# Mutating an antibody Fv against the hydroxylase Patl_2273

The target was the Fe2OG dioxygenase domain of Patl_2273, a PKHD-type hydroxylase from Pseudoalteromonas atlantica. Its site comprised largely hydrophobic strands, neighboring loops and a short helical stretch.

Target sequence: KIYPPKFNRYQGGEHYGLHVDASVMPIPNSHQMLRTDLSATLFLSEPKTYDGGELSIETQFGLQQIKLNAGSVILYPANSLHQVNPVTKGRRTASFFWIES

Starting Fv: VH: QVQLVQSGAEVKKPGSSVKVSCKASGGSLLLSFVNWVRQAPGQGLEWMGGIIPILGMTNYAQKFQGRVTITADKSTSTAYMELSSLRSEDTAVYYCAREKLRVVGSSRYEEVWGQGTTVTVSS VL: QSVLTQPPSASGTPGQRVTISCSGSSSIIGDNSLNWYQQLPGTAPKLLIYDDDKRASGVPDRFSGSKSGTSASLAISGLQSEDEADYYCAALIFAELRVVFGGGIKLTVL

Here is the predicted structure of the unmutated complex.
Amino acid sequence: KIYPPKFNRYQGGEHYGLHVDASVMPIPNSHQMLRTDLSATLFLSEPKTYDGGELSIETQFGLQQIKLNAGSVILYPANSLHQVNPVTKGRRTASFFWIES
Amino acid sequence: QVQLVQSGAEVKKPGSSVKVSCKASGGSLLLSFVNWVRQAPGQGLEWMGGIIPILGMTNYAQKFQGRVTITADKSTSTAYMELSSLRSEDTAVYYCAREKLRVVGSSRYEEVWGQGTTVTVSS
Amino acid sequence: QSVLTQPPSASGTPGQRVTISCSGSSSIIGDNSLNWYQQLPGTAPKLLIYDDDKRASGVPDRFSGSKSGTSASLAISGLQSEDEADYYCAALIFAELRVVFGGGIKLTVL
Repeated sequence: KIYPPKFNRYQGGEHYGLHVDASVMPIPNSHQMLRTDLSATLFLSEPKTYDGGELSIETQFGLQQIKLNAGSVILYPANSLHQVNPVTKGRRTASFFWIES
Repeated sequence: QVQLVQSGAEVKKPGSSVKVSCKASGGSLLLSFVNWVRQAPGQGLEWMGGIIPILGMTNYAQKFQGRVTITADKSTSTAYMELSSLRSEDTAVYYCAREKLRVVGSSRYEEVWGQGTTVTVSS
Repeated sequence: QSVLTQPPSASGTPGQRVTISCSGSSSIIGDNSLNWYQQLPGTAPKLLIYDDDKRASGVPDRFSGSKSGTSASLAISGLQSEDEADYYCAALIFAELRVVFGGGIKLTVL
């Protein structure tokens, strides 16, 4: 079960600060709720076309910095503390969504 | 192994529409970038448009904007391409192709093509 | 006119190494994944190379890809008669949900 995907595009120093995702979300135009067990990020920009913009995730193995090829999806626990580092050059386009496992 | 099976050949009159199906067997199209590519007789490959079904996102080549509609049915793992206002120049083999999105930790690069669907537009 | 330019034809003899080119702008070739496809007569295209230089599953190691900022190359060493086909480069522009094909090149094995 998947929450409808959202998109973002960062450039010029834009970022998304440290946070965790909400644990439950109402499904648009529905009486149903979705439990956000996993967060997903689909990278749409090639990493060499922008500077910064890493997805930074705190894990049990330490801080991980993630910057993948376009067409790559990473899954991580929605209750993980994470952020998108500032994009200092170029443009970062990605899609993110939530999965009830 | 995922296979893409396309609908059969069609003969159409100018001004009509055609809808070609592309069914995935042995897997899902959900985490895929599905593209439609045509090839007129003796010509090269021409990208028409594509869809990422999990996102519900489509894009079309400018040449076909307004005449092409690409959709996907998640429950049947089938993508569709509909081309309207057909002309003789639309006579071609129409291919679907699927690149699997790469999920970290589990996915290899996979790309498969359907067998092609011949569409003939004649009066 | 194709955004990616390929010569219309090339030829070689069995055992030779041939190189097939594809050129375009840095924003198309340099910035994006570059794929190579082989198309035998009457068949669907087959992926040879993805991500500029990586061979698809089952593709012999005599096929190799390379790329610079405005140019990409497919090299075929130890040329064989079954390599006679059309070859296409393609750029995958995920940020735009777009694919750009080169015009294709007919390789003849003499």

Residues were numbered sequentially along each chain. All structures and outcomes came from computation, not experiment.

Initially, CDR-H2 lay against target I2, P5, F7, L42, S95 and F97, while CDR-H3 made backbone hydrogen bonds with target G71 and V73. The light chain met the region around target L44, K48 and A70. Each candidate was built on the incumbent, the best design so far.

## Heavy-chain L to Y at position 101 and V to A at 103; light-chain D to G at 31

These mutations were predicted to be strongly unfavorable. Heavy-chain L101 had rested on target L42, G71 and V73, heavy-chain V103 on target L75, and light-chain D31 on target T49. The candidate could not be placed reliably, so crowding by tyrosine was only a possible explanation.

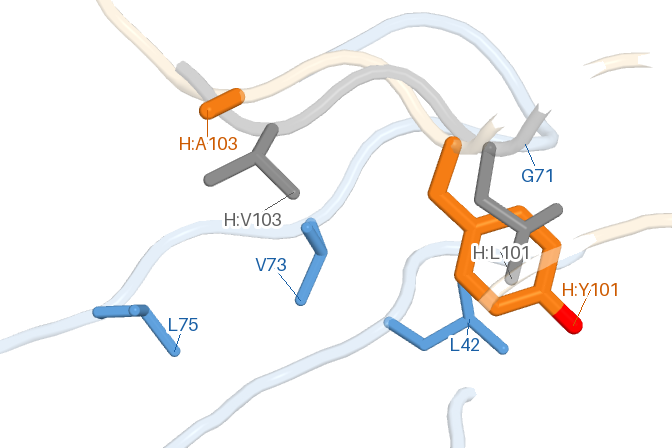
Heavy-chain L to Y at position 101 and V to A at 103, old side chains gray and new orange, with target L42, G71, V73 and L75 in blue. Throughout, dashed lines are the polar contacts of just the one model drawn; some don't hold up in repeat predictions, and the text doesn't count them.

## Heavy-chain L to V at position 55; light-chain G to L at 30 and D to G at 31

Against the incumbent, this variant's predicted binding was judged equivalent. In CDR-H2, valine traded target S95 for F97, and its neighbors gained packing. In CDR-L1, leucine kept the backbone hydrogen bond to target K48, but glycine only grazed T49. Gains and losses may have cancelled.

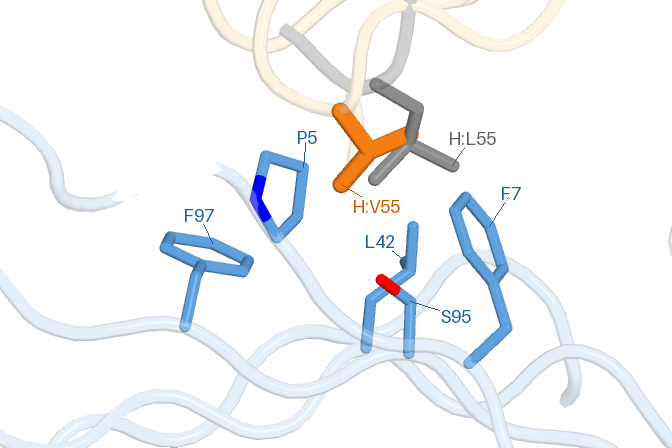
Heavy-chain L to V at position 55, with target P5, F7, L42, S95 and F97.

## Heavy-chain L to F at position 55 and L to I at 101; light-chain F to L at 94

These mutations seemed to leave predicted affinity where it was. The new phenylalanine added target F97, while isoleucine lost G71 and leucine retained only A70. Heavy-chain F33 picked up target L44 and G71, perhaps compensating. The starting design remained the incumbent.

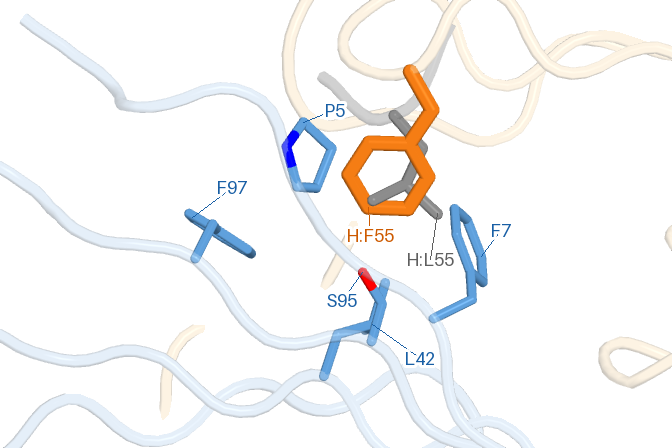
Heavy-chain L to F at position 55, with target P5, F7, L42, S95 and F97.

## Heavy-chain V to E at position 104; light-chain F to W at 94

This candidate outperformed the incumbent in modelled binding and replaced it. Glutamate in CDR-H3 preserved packing against target L68 and I74 and the backbone bond to V73. Tryptophan in CDR-L3 covered target L44, A70 and G71, as phenylalanine had. Its broader ring may have fitted better, but the unchanged contacts explained little.

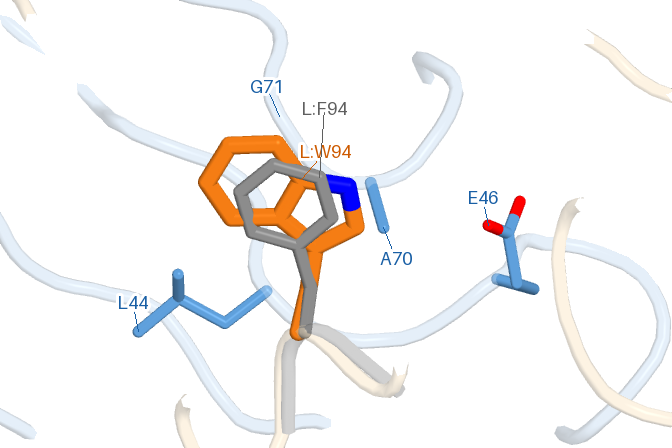
Light-chain F to W at position 94, with target L44, E46, A70 and G71.

## Heavy-chain V to G at position 103; light-chain N to D at 32 and D to S at 51

The computed effect was unfavorable. Glycine gave up target L75, and the light-chain positions lost faint contacts with target E46 and N69. Heavy-chain L101 and E104 also released target V73 and L68, respectively, suggesting that flexible glycine had loosened CDR-H3.

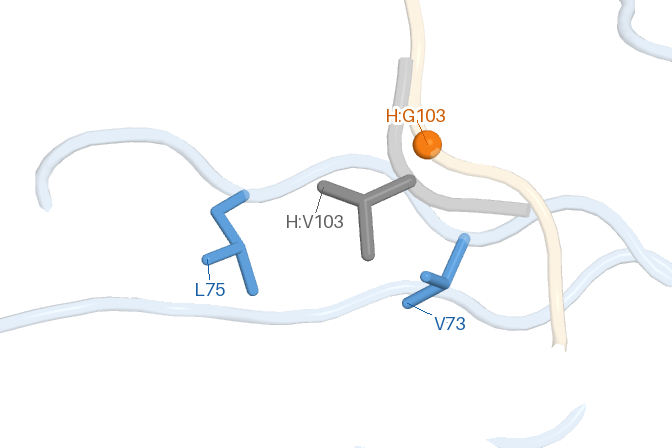
Heavy-chain V to G at position 103, with target V73 and L75.

## Heavy-chain L to Q at position 101; light-chain W to Y at 94

Compared with the incumbent, this variant was predicted to bind far worse. Leucine had contacted target L42 and V73, and tryptophan L44, A70 and G71. No dependable complex emerged. A polar amide plausibly suited the hydrophobic strands poorly, although its effect was not isolated.

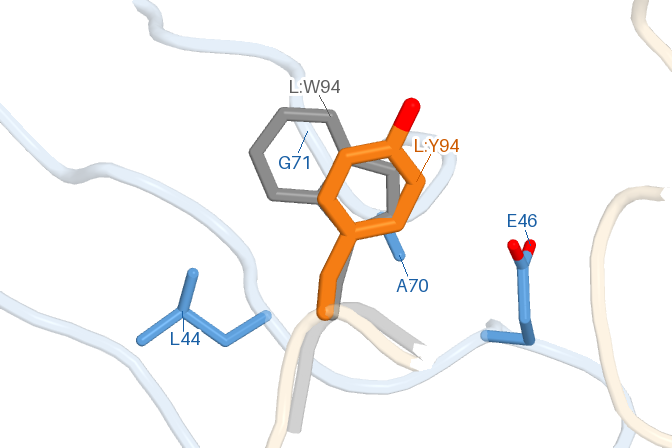
Light-chain W to Y at position 94, with target L44, E46, A70 and G71.

## Heavy-chain I to V at position 52 and M to W at 57; light-chain W to I at 94

Expected affinity appeared unchanged, and the incumbent stayed. Valine lost a marginal contact with target L42, while the new tryptophan held F7 and added L44. Light-chain I94 kept target L44 and A70, leaving G71 to heavy-chain F33. Hydrophobic coverage could apparently be shared between chains.

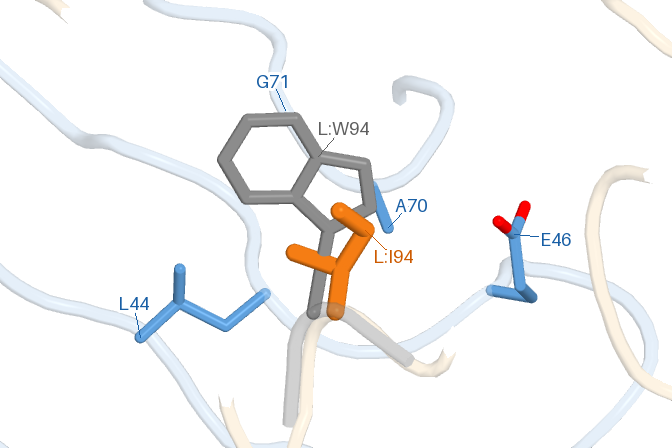
Light-chain W to I at position 94, with target L44, E46, A70 and G71.

## Heavy-chain L to Y at position 101; light-chain W to T at 94

The prediction for this pair was strongly unfavorable. With the side chains covering target L42, V73, L44, A70 and G71 replaced, no credible binding arrangement was found. Both candidates with heavy-chain Y101 had now ended this way, implicating its bulky ring without clearing threonine.

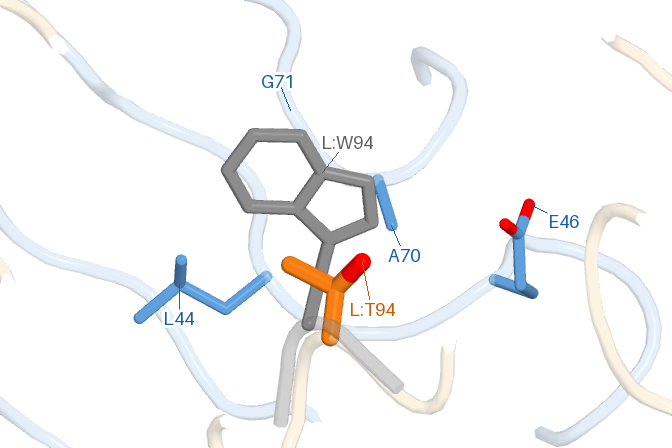
Light-chain W to T at position 94, with target L44, E46, A70 and G71.

## Heavy-chain L to V at position 55 and V to L at 103

This variant's computed binding was judged better, and it became the incumbent. Heavy-chain L55 had by then contacted only target P5 and F97; valine added F7 and L42. Position 103 shifted from target L75 to V73, and heavy-chain I52 and M57 gained target L42 and L44, respectively. Branched, compact valine may have let CDR-H2 settle closer, though an earlier combination containing it had brought no gain.

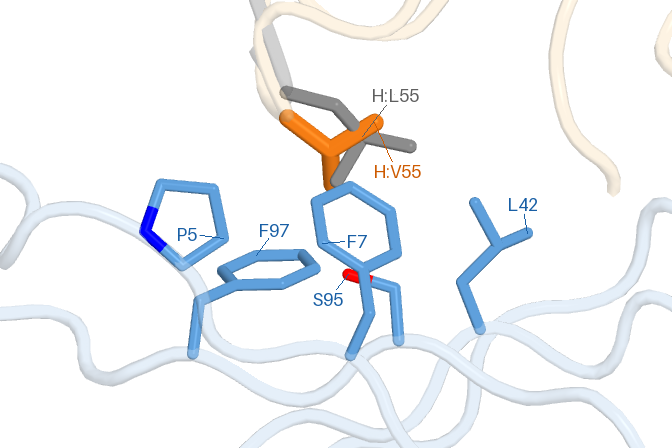
Heavy-chain L to V at position 55, with target P5, F7, L42, S95 and F97.

## Heavy-chain V to F at position 55 and E to M at 104; light-chain S to H at 33

These mutations left predicted affinity far lower. Yet phenylalanine added target S95, methionine added I66, and histidine hydrogen-bonded to E46. Heavy-chain I52 and M57 lost target L42 and L44, possibly displaced by the phenyl ring. Phenylalanine had been tolerated here earlier, so the size of the drop remained unexplained.

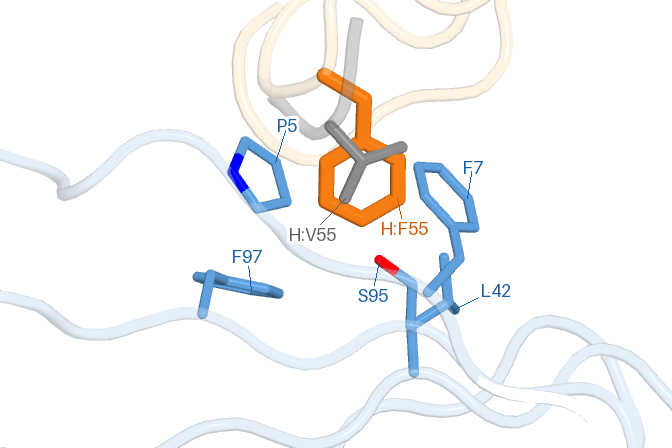
Heavy-chain V to F at position 55, with target P5, F7, L42, S95 and F97.

## Heavy-chain L to M at position 31 and S to Q at 107; light-chain S to K at 33

The Fv carrying these mutations surpassed the incumbent in predicted binding and was carried forward. Methionine in CDR-H1 reached target V73, where leucine had made no stable contact. Lysine in CDR-L1 lay against target E46, which serine had only brushed, plausibly adding charge attraction. Heavy-chain position 107 had no lasting contact before or after. Either new contact could have contributed.

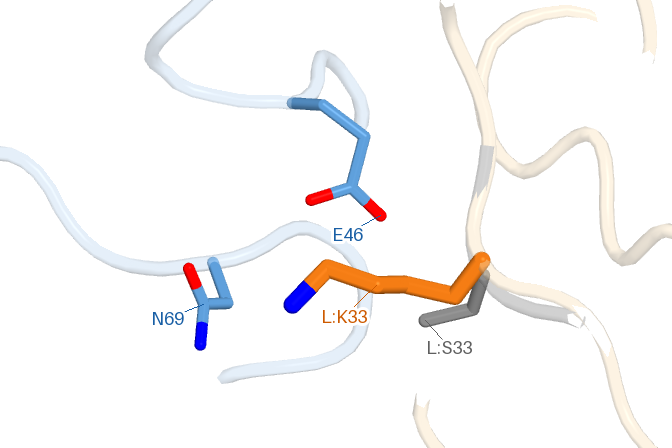
Light-chain S to K at position 33, with target E46 and N69.

## Heavy-chain L to R at position 30 and L to D at 101

The modelled effect was strongly unfavorable. Arginine, like the leucine it replaced, only skimmed target I2. Aspartate abandoned target L42 and V73, heavy-chain R102 lost its backbone bond to target G71, and heavy-chain M31 and M57 lost packing. The cost of burying a carboxylate against hydrophobic residues was a likely cause.

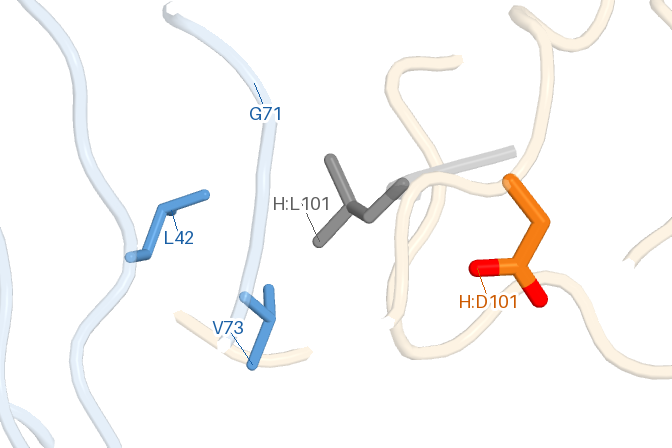
Heavy-chain L to D at position 101, with target L42, G71 and V73.

## Heavy-chain M to D at position 57 and L to V at 103

Set against the incumbent, this variant was equivalent in predicted binding and was not retained. Aspartate kept target F7 but lost L44, valine scarcely reached V73, and heavy-chain V55 released target L42. These contacts appeared dispensable in this setting.

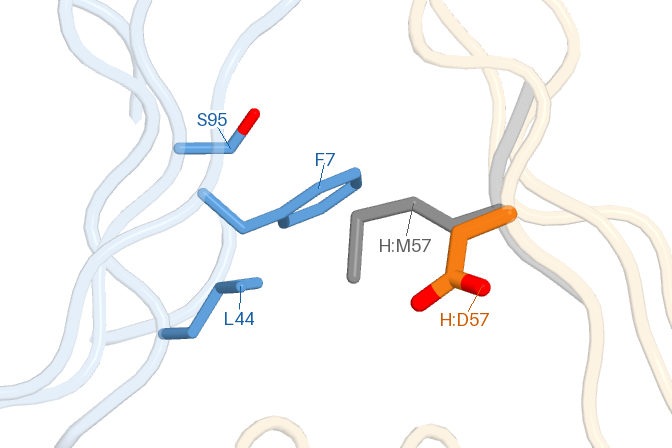
Heavy-chain M to D at position 57, with target F7, L44 and S95.

## Heavy-chain E to S at position 104; light-chain A to S at 95

Computed affinity seemed to stay level, so the incumbent stood. Heavy-chain S104 lost target L68 but kept I74 and the backbone bond to V73. Light-chain S95 preserved the backbone bond to target L44. Both positions probably worked mainly through their backbones.

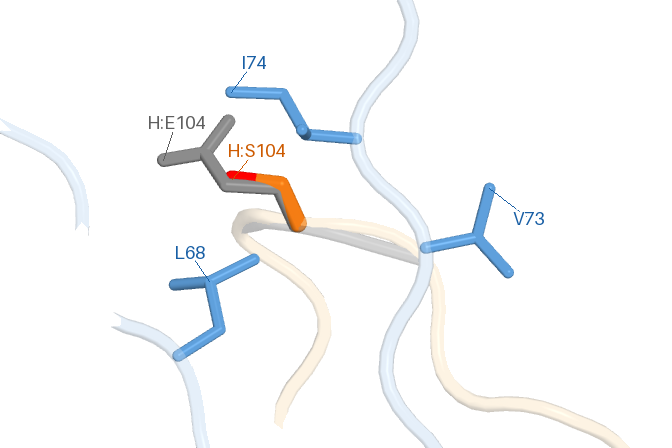
Heavy-chain E to S at position 104, with target L68, V73 and I74.

## Heavy-chain M to V at position 57; light-chain W to Q at 94

This candidate underperformed the incumbent in modelled binding. Valine lost target F7 and L44. Glutamine kept target A70 and hydrogen-bonded to the G71 backbone, but also lost L44. That bond, even with heavy-chain F33 moving onto target L44 and G71, apparently could not replace the missing hydrophobic packing.

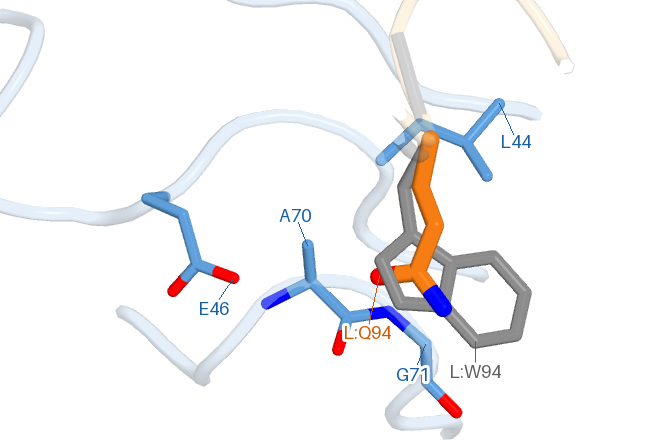
Light-chain W to Q at position 94, with target L44, E46, A70 and G71.

## The final design and what the target favored

The best design carried heavy-chain M31, V55, L103, E104 and Q107 with light-chain K33 and W94. Its predicted binding was far better than the starting design's, with moderate confidence in the interface.

Final Fv: VH: QVQLVQSGAEVKKPGSSVKVSCKASGGSLLMSFVNWVRQAPGQGLEWMGGIIPIVGMTNYAQKFQGRVTITADKSTSTAYMELSSLRSEDTAVYYCAREKLRLEGSQRYEEVWGQGTTVTVSS VL: QSVLTQPPSASGTPGQRVTISCSGSSSIIGDNKLNWYQQLPGTAPKLLIYDDDKRASGVPDRFSGSKSGTSASLAISGLQSEDEADYYCAALIWAELRVVFGGGIKLTVL

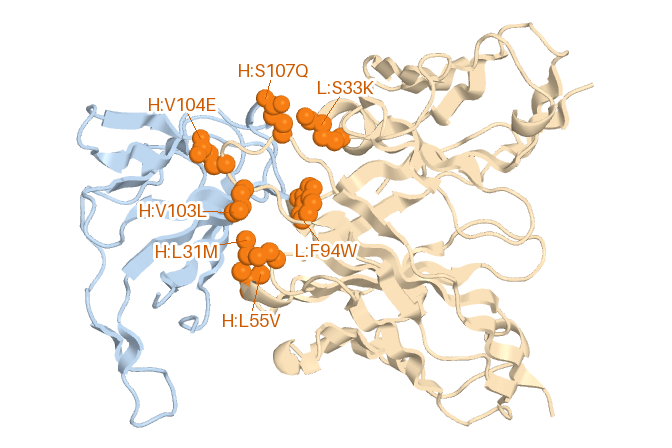
The final complex, target pale blue and binder pale orange, with side chains differing from the start as orange spheres.

The predictions most clearly favored an aliphatic residue at heavy-chain position 101, against target L42 and V73. Leucine served and isoleucine was tolerated. Backbone bonds from heavy-chain positions 102 and 104 and light-chain position 95 held target G71, V73 and L44.

Around this core, they favored hydrophobic cover: light-chain W94 over target L44, A70 and G71, compact heavy-chain V55 against target P5, L42 and F97, and heavy-chain M31 and L103 beside target V73. Positively charged light-chain K33 complemented target E46. All these preferences were inferred from combined mutations.

The predictions argued against tyrosine, glutamine or aspartate at heavy-chain position 101 and, less certainly, glycine or alanine at heavy-chain 103 and polar replacements at light-chain 94. Extra contacts at mutated positions did not ensure better predicted binding when neighboring packing was lost.